The target was a bacterial STAS/SEC14 domain-containing protein. Its site lay mainly along helices, where exposed leucines were interspersed with charged side chains, and extended onto loops near the C-terminus. The binder was a miniprotein of 80 residues in three helices. Nothing was measured by experiment; all structures and binding effects were computational predictions.

Target sequence: MSVIRVEAQLTPGQLLEAVAQLPRSELKRFAEKVLALVPRQDRGRLSRTESSLLKKINQGVPEDLQARFDALVAKRQIGDLAAAEHDELLSLTEQLEALDAKRVGYLAELARYRRTSLPDLMTELGIKQPPYA

Starting binder: DDDDDDEERLRQLKLDLAELGFRLAHSIALRISSTGDGDDLDAAVALYNSIRSYAQRIIKSDDKELIEKAIARFAALLEQ

A model of the two together, with the target as the first chain:
Amino acid sequence: MSVIRVEAQLTPGQLLEAVAQLPRSELKRFAEKVLALVPRQDRGRLSRTESSLLKKINQGVPEDLQARFDALVAKRQIGDLAAAEHDELLSLTEQLEALDAKRVGYLAELARYRRTSLPDLMTELGIKQPPYA
Amino acid sequence: DDDDDDEERLRQLKLDLAELGFRLAHSIALRISSTGDGDDLDAAVALYNSIRSYAQRIIKSDDKELIEKAIARFAALLEQ
Repeated sequence: MSVIRVEAQLTPGQLLEAVAQLPRSELKRFAEKVLALVPRQDRGRLSRTESSLLKKINQGVPEDLQARFDALVAKRQIGDLAAAEHDELLSLTEQLEALDAKRVGYLAELARYRRTSLPDLMTELGIKQPPYA
Repeated sequence: DDDDDDEERLRQLKLDLAELGFRLAHSIALRISSTGDGDDLDAAVALYNSIRSYAQRIIKSDDKELIEKAIARFAALLEQ
């Protein structure tokens, strides 16, 4: 029997709560302060960089990974998910989220080159939401 | 007997939090990036990753009460 009462775990939750409640202008200001702590990089050539970004964005999720994920989600929906399959589904979810994080980064870079928003770019490219979004 | 039910409930809560955290991170990233400002895009990616990391830590804690609280909070944030 253990109850986790550590300030570090509550601190991230408090940060998310505060940030999510900010008006858009304050959220932008907060994000600018965070980004100022990271060294700036880059300024590559647009035509080759744009082609490379499009290739990375279009790679998608490995077909095997997606198929296994979909199968386990279907089993979960009907209550047929074994304990080992629960662990596998959580691991696959983490893997899919990591791939999506990379893709979101590539999409943001491409949106910057095209001077458009991320939602508008995704609509233009026909990109659907990730499996769990 | 009760332990089996608690373990199954914990497993379900972890999957629920993972799904909800992903949806929240994605929704907030899209909201921030809607203007196409370069600084907003970098902020959106950073915040997306922060929310993912937070959810993963709560899941690894195996604390059912903390997971339930995070689920409720993420759901409330999605409604905004």

At the outset, the binder's first helix ran from the target's R76, H86 and L90 towards L118 and Y132. Its second helix met the target's A101, V104 and R112, and parts of all three helices touched the target's N-terminal region. Each trial made swaps in the best binder so far, called the reference, and was judged against it.

What L15E and R73E produced in the first trial was weaker predicted binding. The variant could not be placed on the target with confidence. The binder's L15 had rested against the target's R76, H86, L89 and L90, while its R73 had formed a salt bridge with E17. One swap put a charge beside leucines and the other set acid against acid, so either could have been responsible. The starting binder remained the reference.

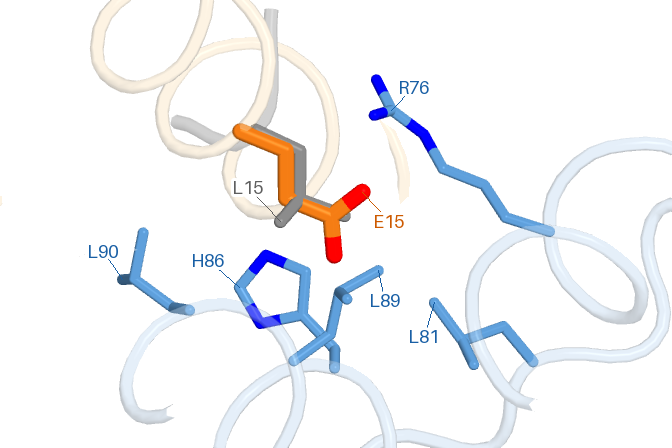
L15E laid onto the earlier pose near the target's R76, H86, L89 and L90, with the old side chain gray, the new one orange and target residues blue. In every panel, a dashed line is a polar contact in that particular model; some don't hold up in repeat predictions, and the text doesn't count them.

Computed for G36T with A43M: weaker binding. The binder's G36, in a loop, had only grazed the target's T116 and S117, and A43 had lain against A31. Both swaps enlarged very small residues, which might have strained the loop or crowded the interface, but no reliable pose emerged to show this.

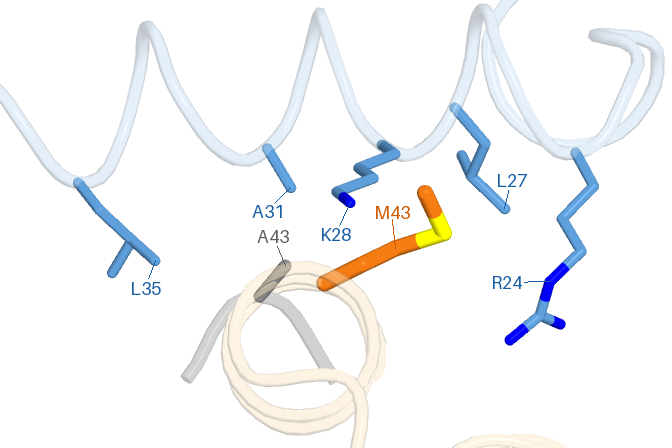
A43M laid onto the earlier pose near the target's L27, K28, A31 and L35.

The binder was next altered by L15R, R23V and F74L. Its predicted grip was thereby loosened, and its position became uncertain. The binder's R23 had leaned on the target's Y132 and A133, and F74 on L16. Position 15 had now been given a charge of each sign, consistent with a preference for hydrocarbon beside the target's leucines, although neither swap was tested alone.

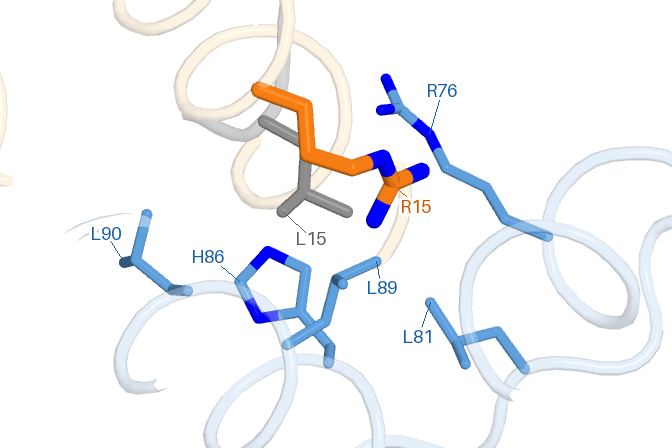
L15R laid onto the earlier pose near the target's R76, H86, L89 and L90.

R52E and R73F together produced weaker modelled binding, again without a dependable pose. The binder's R52 had lain against the target's E97 and A101, where a glutamate would face a like charge. Phenylalanine at 73, like the earlier glutamate, could not keep the salt bridge to the target's E17.

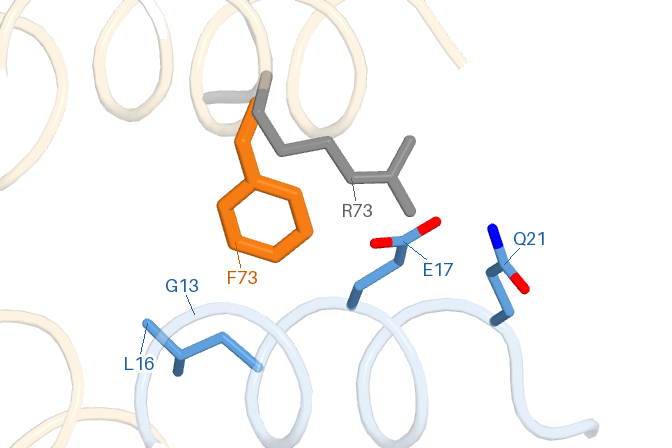
R73F laid onto the earlier pose near the target's G13, L16, E17 and Q21.

Computed for Q12E, G21A and F22N: tighter binding. The binder's Q12 had hardly reached the target's R76 and H86, whereas E12 formed a salt bridge with the arginine and both packed against and hydrogen-bonded to the histidine. A21 made no steady contact, though alanine generally steadies a helix better than glycine. N22 kept the phenylalanine's contacts with the target's E97 and Y132 but gave up D100 and P130. Elsewhere, hydrogen bonds to the target's R24 and packing on E17 disappeared. The new charge pair was a plausible source of the gain, but the swaps were not separated, and all three passed into the new reference.

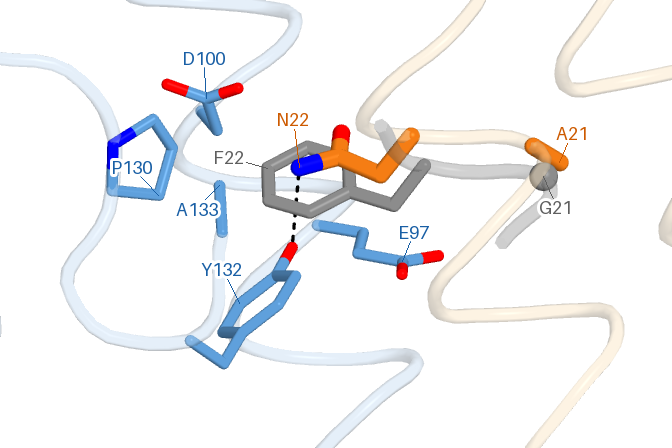
F22N and G21A, with the target's E97, D100, P130 and Y132.

Next came L41V and I59F, which greatly loosened the predicted grip and left no trustworthy pose. The binder's L41, on the second helix, had fitted against the target's A111, R112 and L118, and the shorter, β-branched valine might have filled that space poorly. I59 had merely brushed the target's L90, and the effect of a ring there was unresolved.

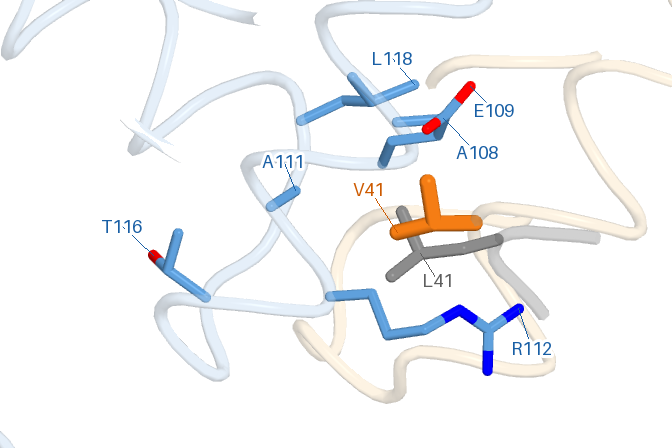
L41V laid onto the earlier pose near the target's A111, R112 and L118.

What L41Y and Y48H produced was weaker computed binding, with the placement in doubt. The binder's Y48 had hydrogen-bonded to the target's D100 while lying on A101 and V104, a double role for which histidine might be too short. Position 41 had now been made both smaller and larger, suggesting a space suited to leucine, though an accompanying swap clouded each result.

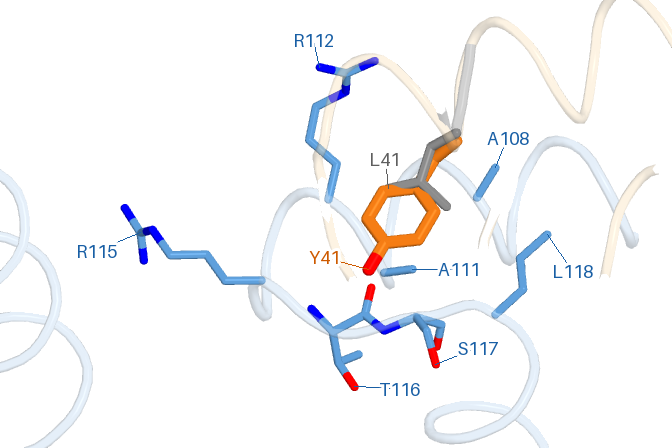
L41Y laid onto the earlier pose near the target's A108, A111, R112 and L118.

Computed for E12L with G38R: far weaker binding, and no settled arrangement of the two chains. Leucine could supply neither the salt bridge to the target's R76 nor the hydrogen bond to H86. The binder's G38 had made a backbone hydrogen bond to the target's R112, so an arginine there brought bulk and like charge to a close approach.

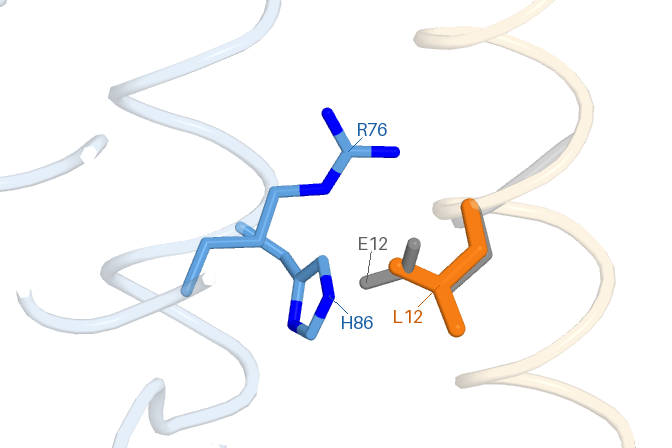
E12L laid onto the earlier pose beside the target's R76 and H86.

The binder was then altered by R52D and Q56S. Its modelled hold was greatly weakened, and it could not be reliably positioned. In the reference, R52 had hydrogen-bonded to the backbone of the target's E97 and packed on E97 and A101, while Q56 had touched E94. Both replacements were shorter, and aspartate, like the earlier glutamate at 52, was probably unwelcome on this acidic stretch.

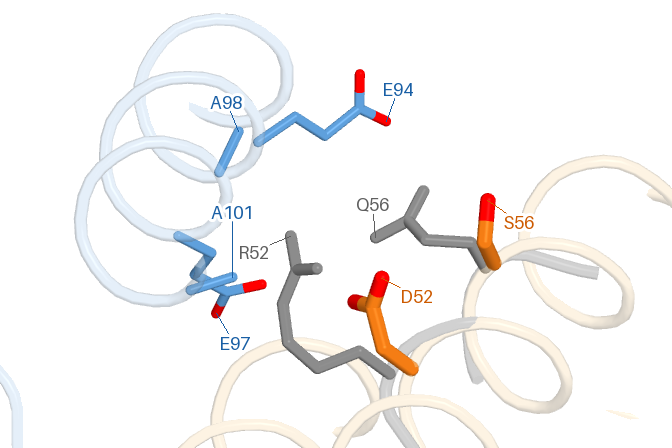
R52D and Q56S laid onto the earlier pose near the target's E94, E97 and A101.

E8Y and S34A yielded much tighter predicted binding. The binder's E8 had had no steady partner, but Y8 packed against the target's H86, adding an aromatic surface next to the contact made by E12. The binder's R11 shifted from A83 onto the target's D87 and L90, while R52 lost its packing on E97. A34, like the serine, only skimmed the target. The contacts pointed to the tyrosine without proving its share, and both swaps were carried forward.

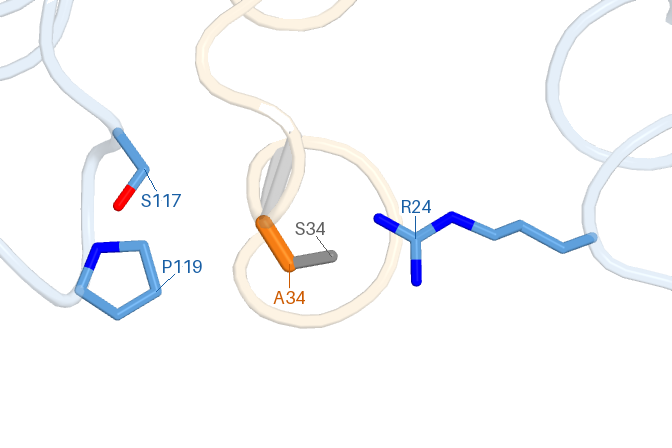
S34A, with the old binder laid onto the new pose, near the target's R24, S117 and P119.

Computed for E12K, D37T and S50T: much weaker binding, with no credible pose. Lysine placed a positive charge where glutamate had paired with the target's R76. D37T removed the acid from another salt bridge, to the target's K28, whereas S50 had scarcely met V34. The loss of charge pairing was the likeliest explanation.

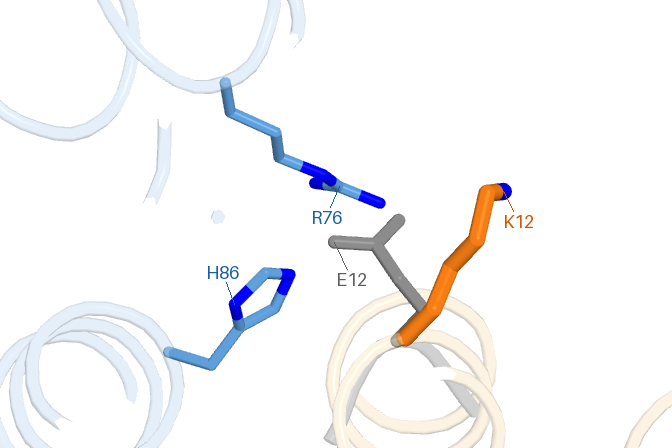
E12K with the target's R76 and H86.

L15I and L30S were introduced next, and the predicted grip loosened sharply. The binder's I15 touched the target's R76, L89 and L90 just as leucine had. S30 kept the target's P119 but lost L118. Elsewhere, the binder's E19 gained a salt bridge to R76 and R52 regained E97, while R11 slipped off L90. Lost hydrophobic cover on L118 seemed the clearest cost, although isoleucine's different shape might also have mattered.

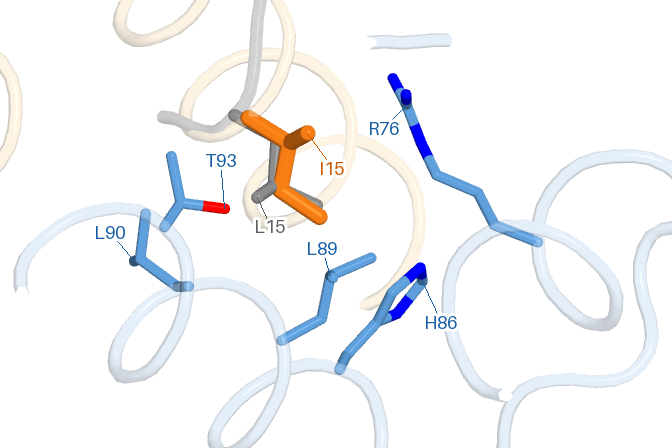
L15I among the target's R76, H86, L89, L90 and T93.

What E12A and A34H produced was far weaker modelled binding. A12 hardly reached the target's R76 and H86, and the salt bridge and hydrogen bond were gone. H34 only brushed the target's S117. Again the binder's R11 left L90 and its R52 returned to E97. Leucine, lysine and alanine at 12 had each accompanied a large loss, which supported a need for the acid, even though none was tried alone.

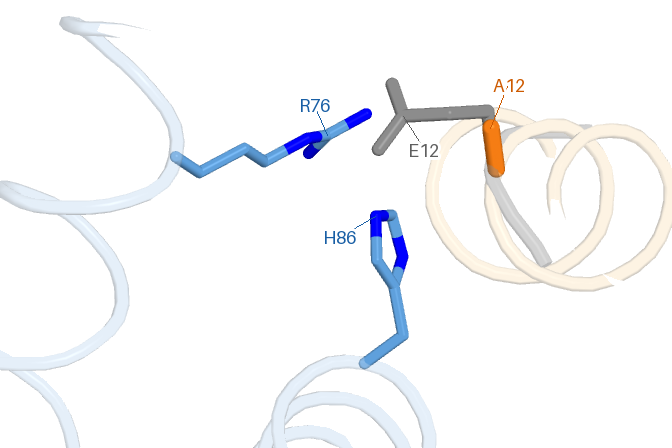
E12A with the target's R76 and H86.

Computed for R11H, G38Y and I51Y: far weaker binding, with the pose left undetermined. The binder's R11 had stretched across the target's H86, D87 and L90, forming a salt bridge with D87; histidine is shorter and mostly uncharged. Tyrosine at 38, like arginine before it, might have crowded the backbone's approach to the target's R112. The binder's I51 had rested on L16, and its replacement added further bulk.

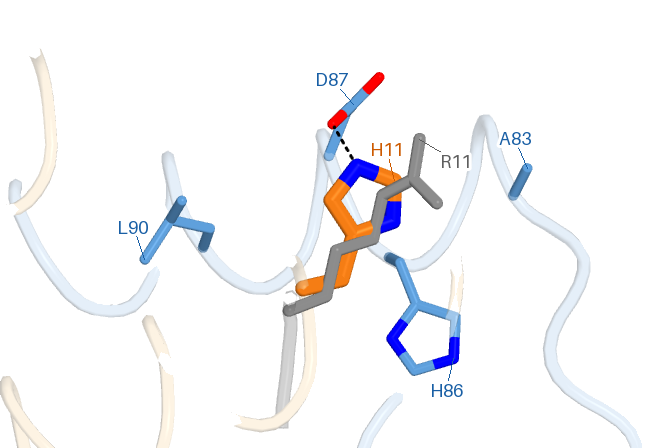
R11H with the target's A83, H86, D87 and L90.

The binder was altered by A18H and S33G. Its predicted grip was thereby tightened. A18 had fallen just short of the target's T93 and E97, but histidine packed on both and hydrogen-bonded to E97. At 33, the serine's packing on the target's L118 gave way to a hydrogen bond between the two backbones, and the binder's A34 settled onto P119. Apparently one swap filled a gap while the other allowed a closer approach. Either could have helped, and both entered the reference.

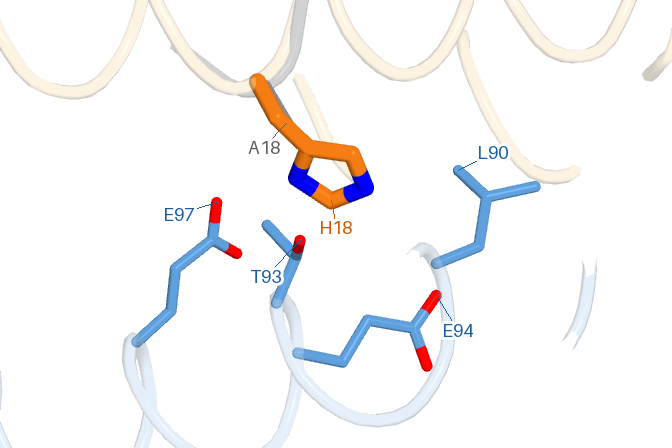
A18H with the target's L90, T93, E94 and E97.

D3E and R23L produced essentially unaltered predicted binding. Position 3 had no steady contact with either acid. The binder's R23 no longer had a steady partner, and L23 reached the target's Y132, while the binder's H26 picked up P130. These additions brought no evident advantage, and the reference was retained.

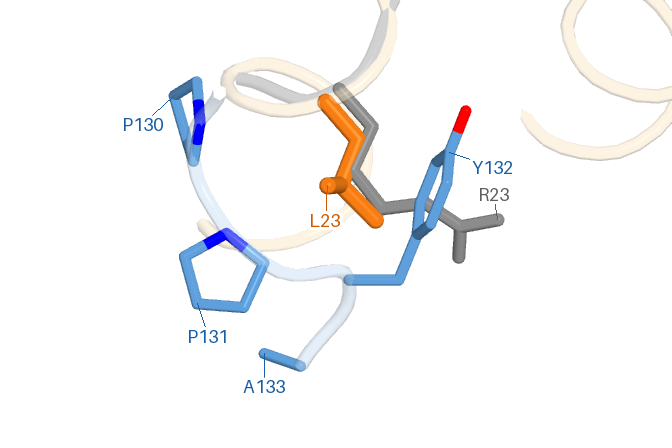
R23L near the target's P130, P131, Y132 and A133.

Computed for R23L with L47A: about the same binding. Neither position held a steady target contact before or after, which probably explained the tolerance. The leucine's contact with the target's Y132 did not recur, suggesting that it had been marginal.

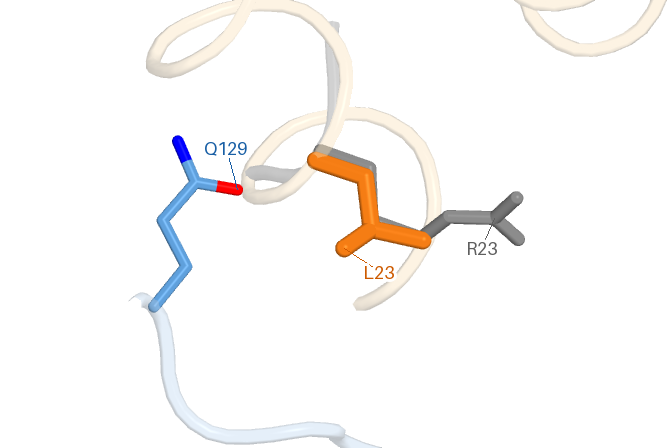
R23L near the target's Q129.

With R23L, S61V and E79A, the modelled grip stayed much as it was. None of these binder positions engaged the target steadily in either form. The binder's E12 gained packing on R76 and its H26 on P130, with no clear benefit, so these swaps were not kept.

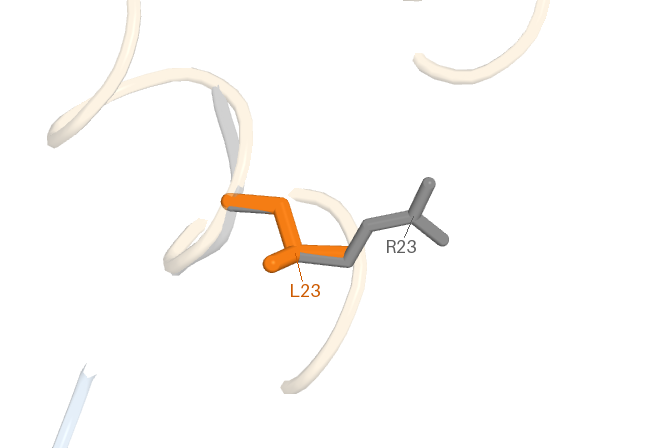
R23L, with the old binder laid onto the new pose and no target residue close enough to be drawn.

The best design overall was therefore the reference established by A18H and S33G, which also carried E8Y, Q12E, G21A, F22N and S34A. It was predicted to bind far better than the starting binder, and its interface was modelled with confidence.

Final binder: DDDDDDEYRLRELKLDLHELANRLAHSIALRIGATGDGDDLDAAVALYNSIRSYAQRIIKSDDKELIEKAIARFAALLEQ

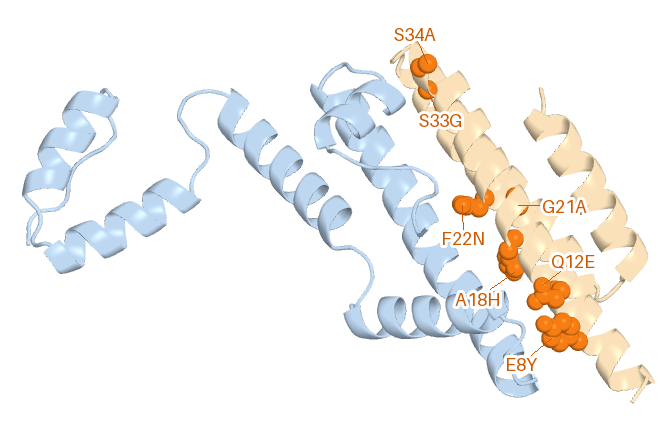
The whole final complex, with the target pale blue, the binder pale orange and the side chains that differ from the start as orange spheres.

The predictions favored an interface carried by the binder's first two helices, with the caution that every swap had been tested in company. Around the target's R76, H86, D87 and L90, they favored an aromatic ring at binder position 8, arginine at 11, glutamate at 12 and leucine at 15, supported by K14 on L90 and D16 paired with R76. Along the target's acidic middle stretch, histidine at 18 and arginine at 52 engaged E97, while histidine at 26 and tyrosine at 48 hydrogen-bonded to D100. Around the target's R112, L118 and P119, the preferred pattern was leucine at 30 and 41, aspartate at 42, alanine at 34, and glycine at 33 and 38, where the backbone itself made hydrogen bonds.

The predictions argued against removing the acid at binder position 12, putting a charge at 15 or an acid at 52, shortening the side chains at 11, 30 or 48, resizing 41, and adding bulk at 34 or 38. Positions 3, 23, 47, 61 and 79, which had no steady target contact in the final design, tolerated the swaps tried but offered no computed gain.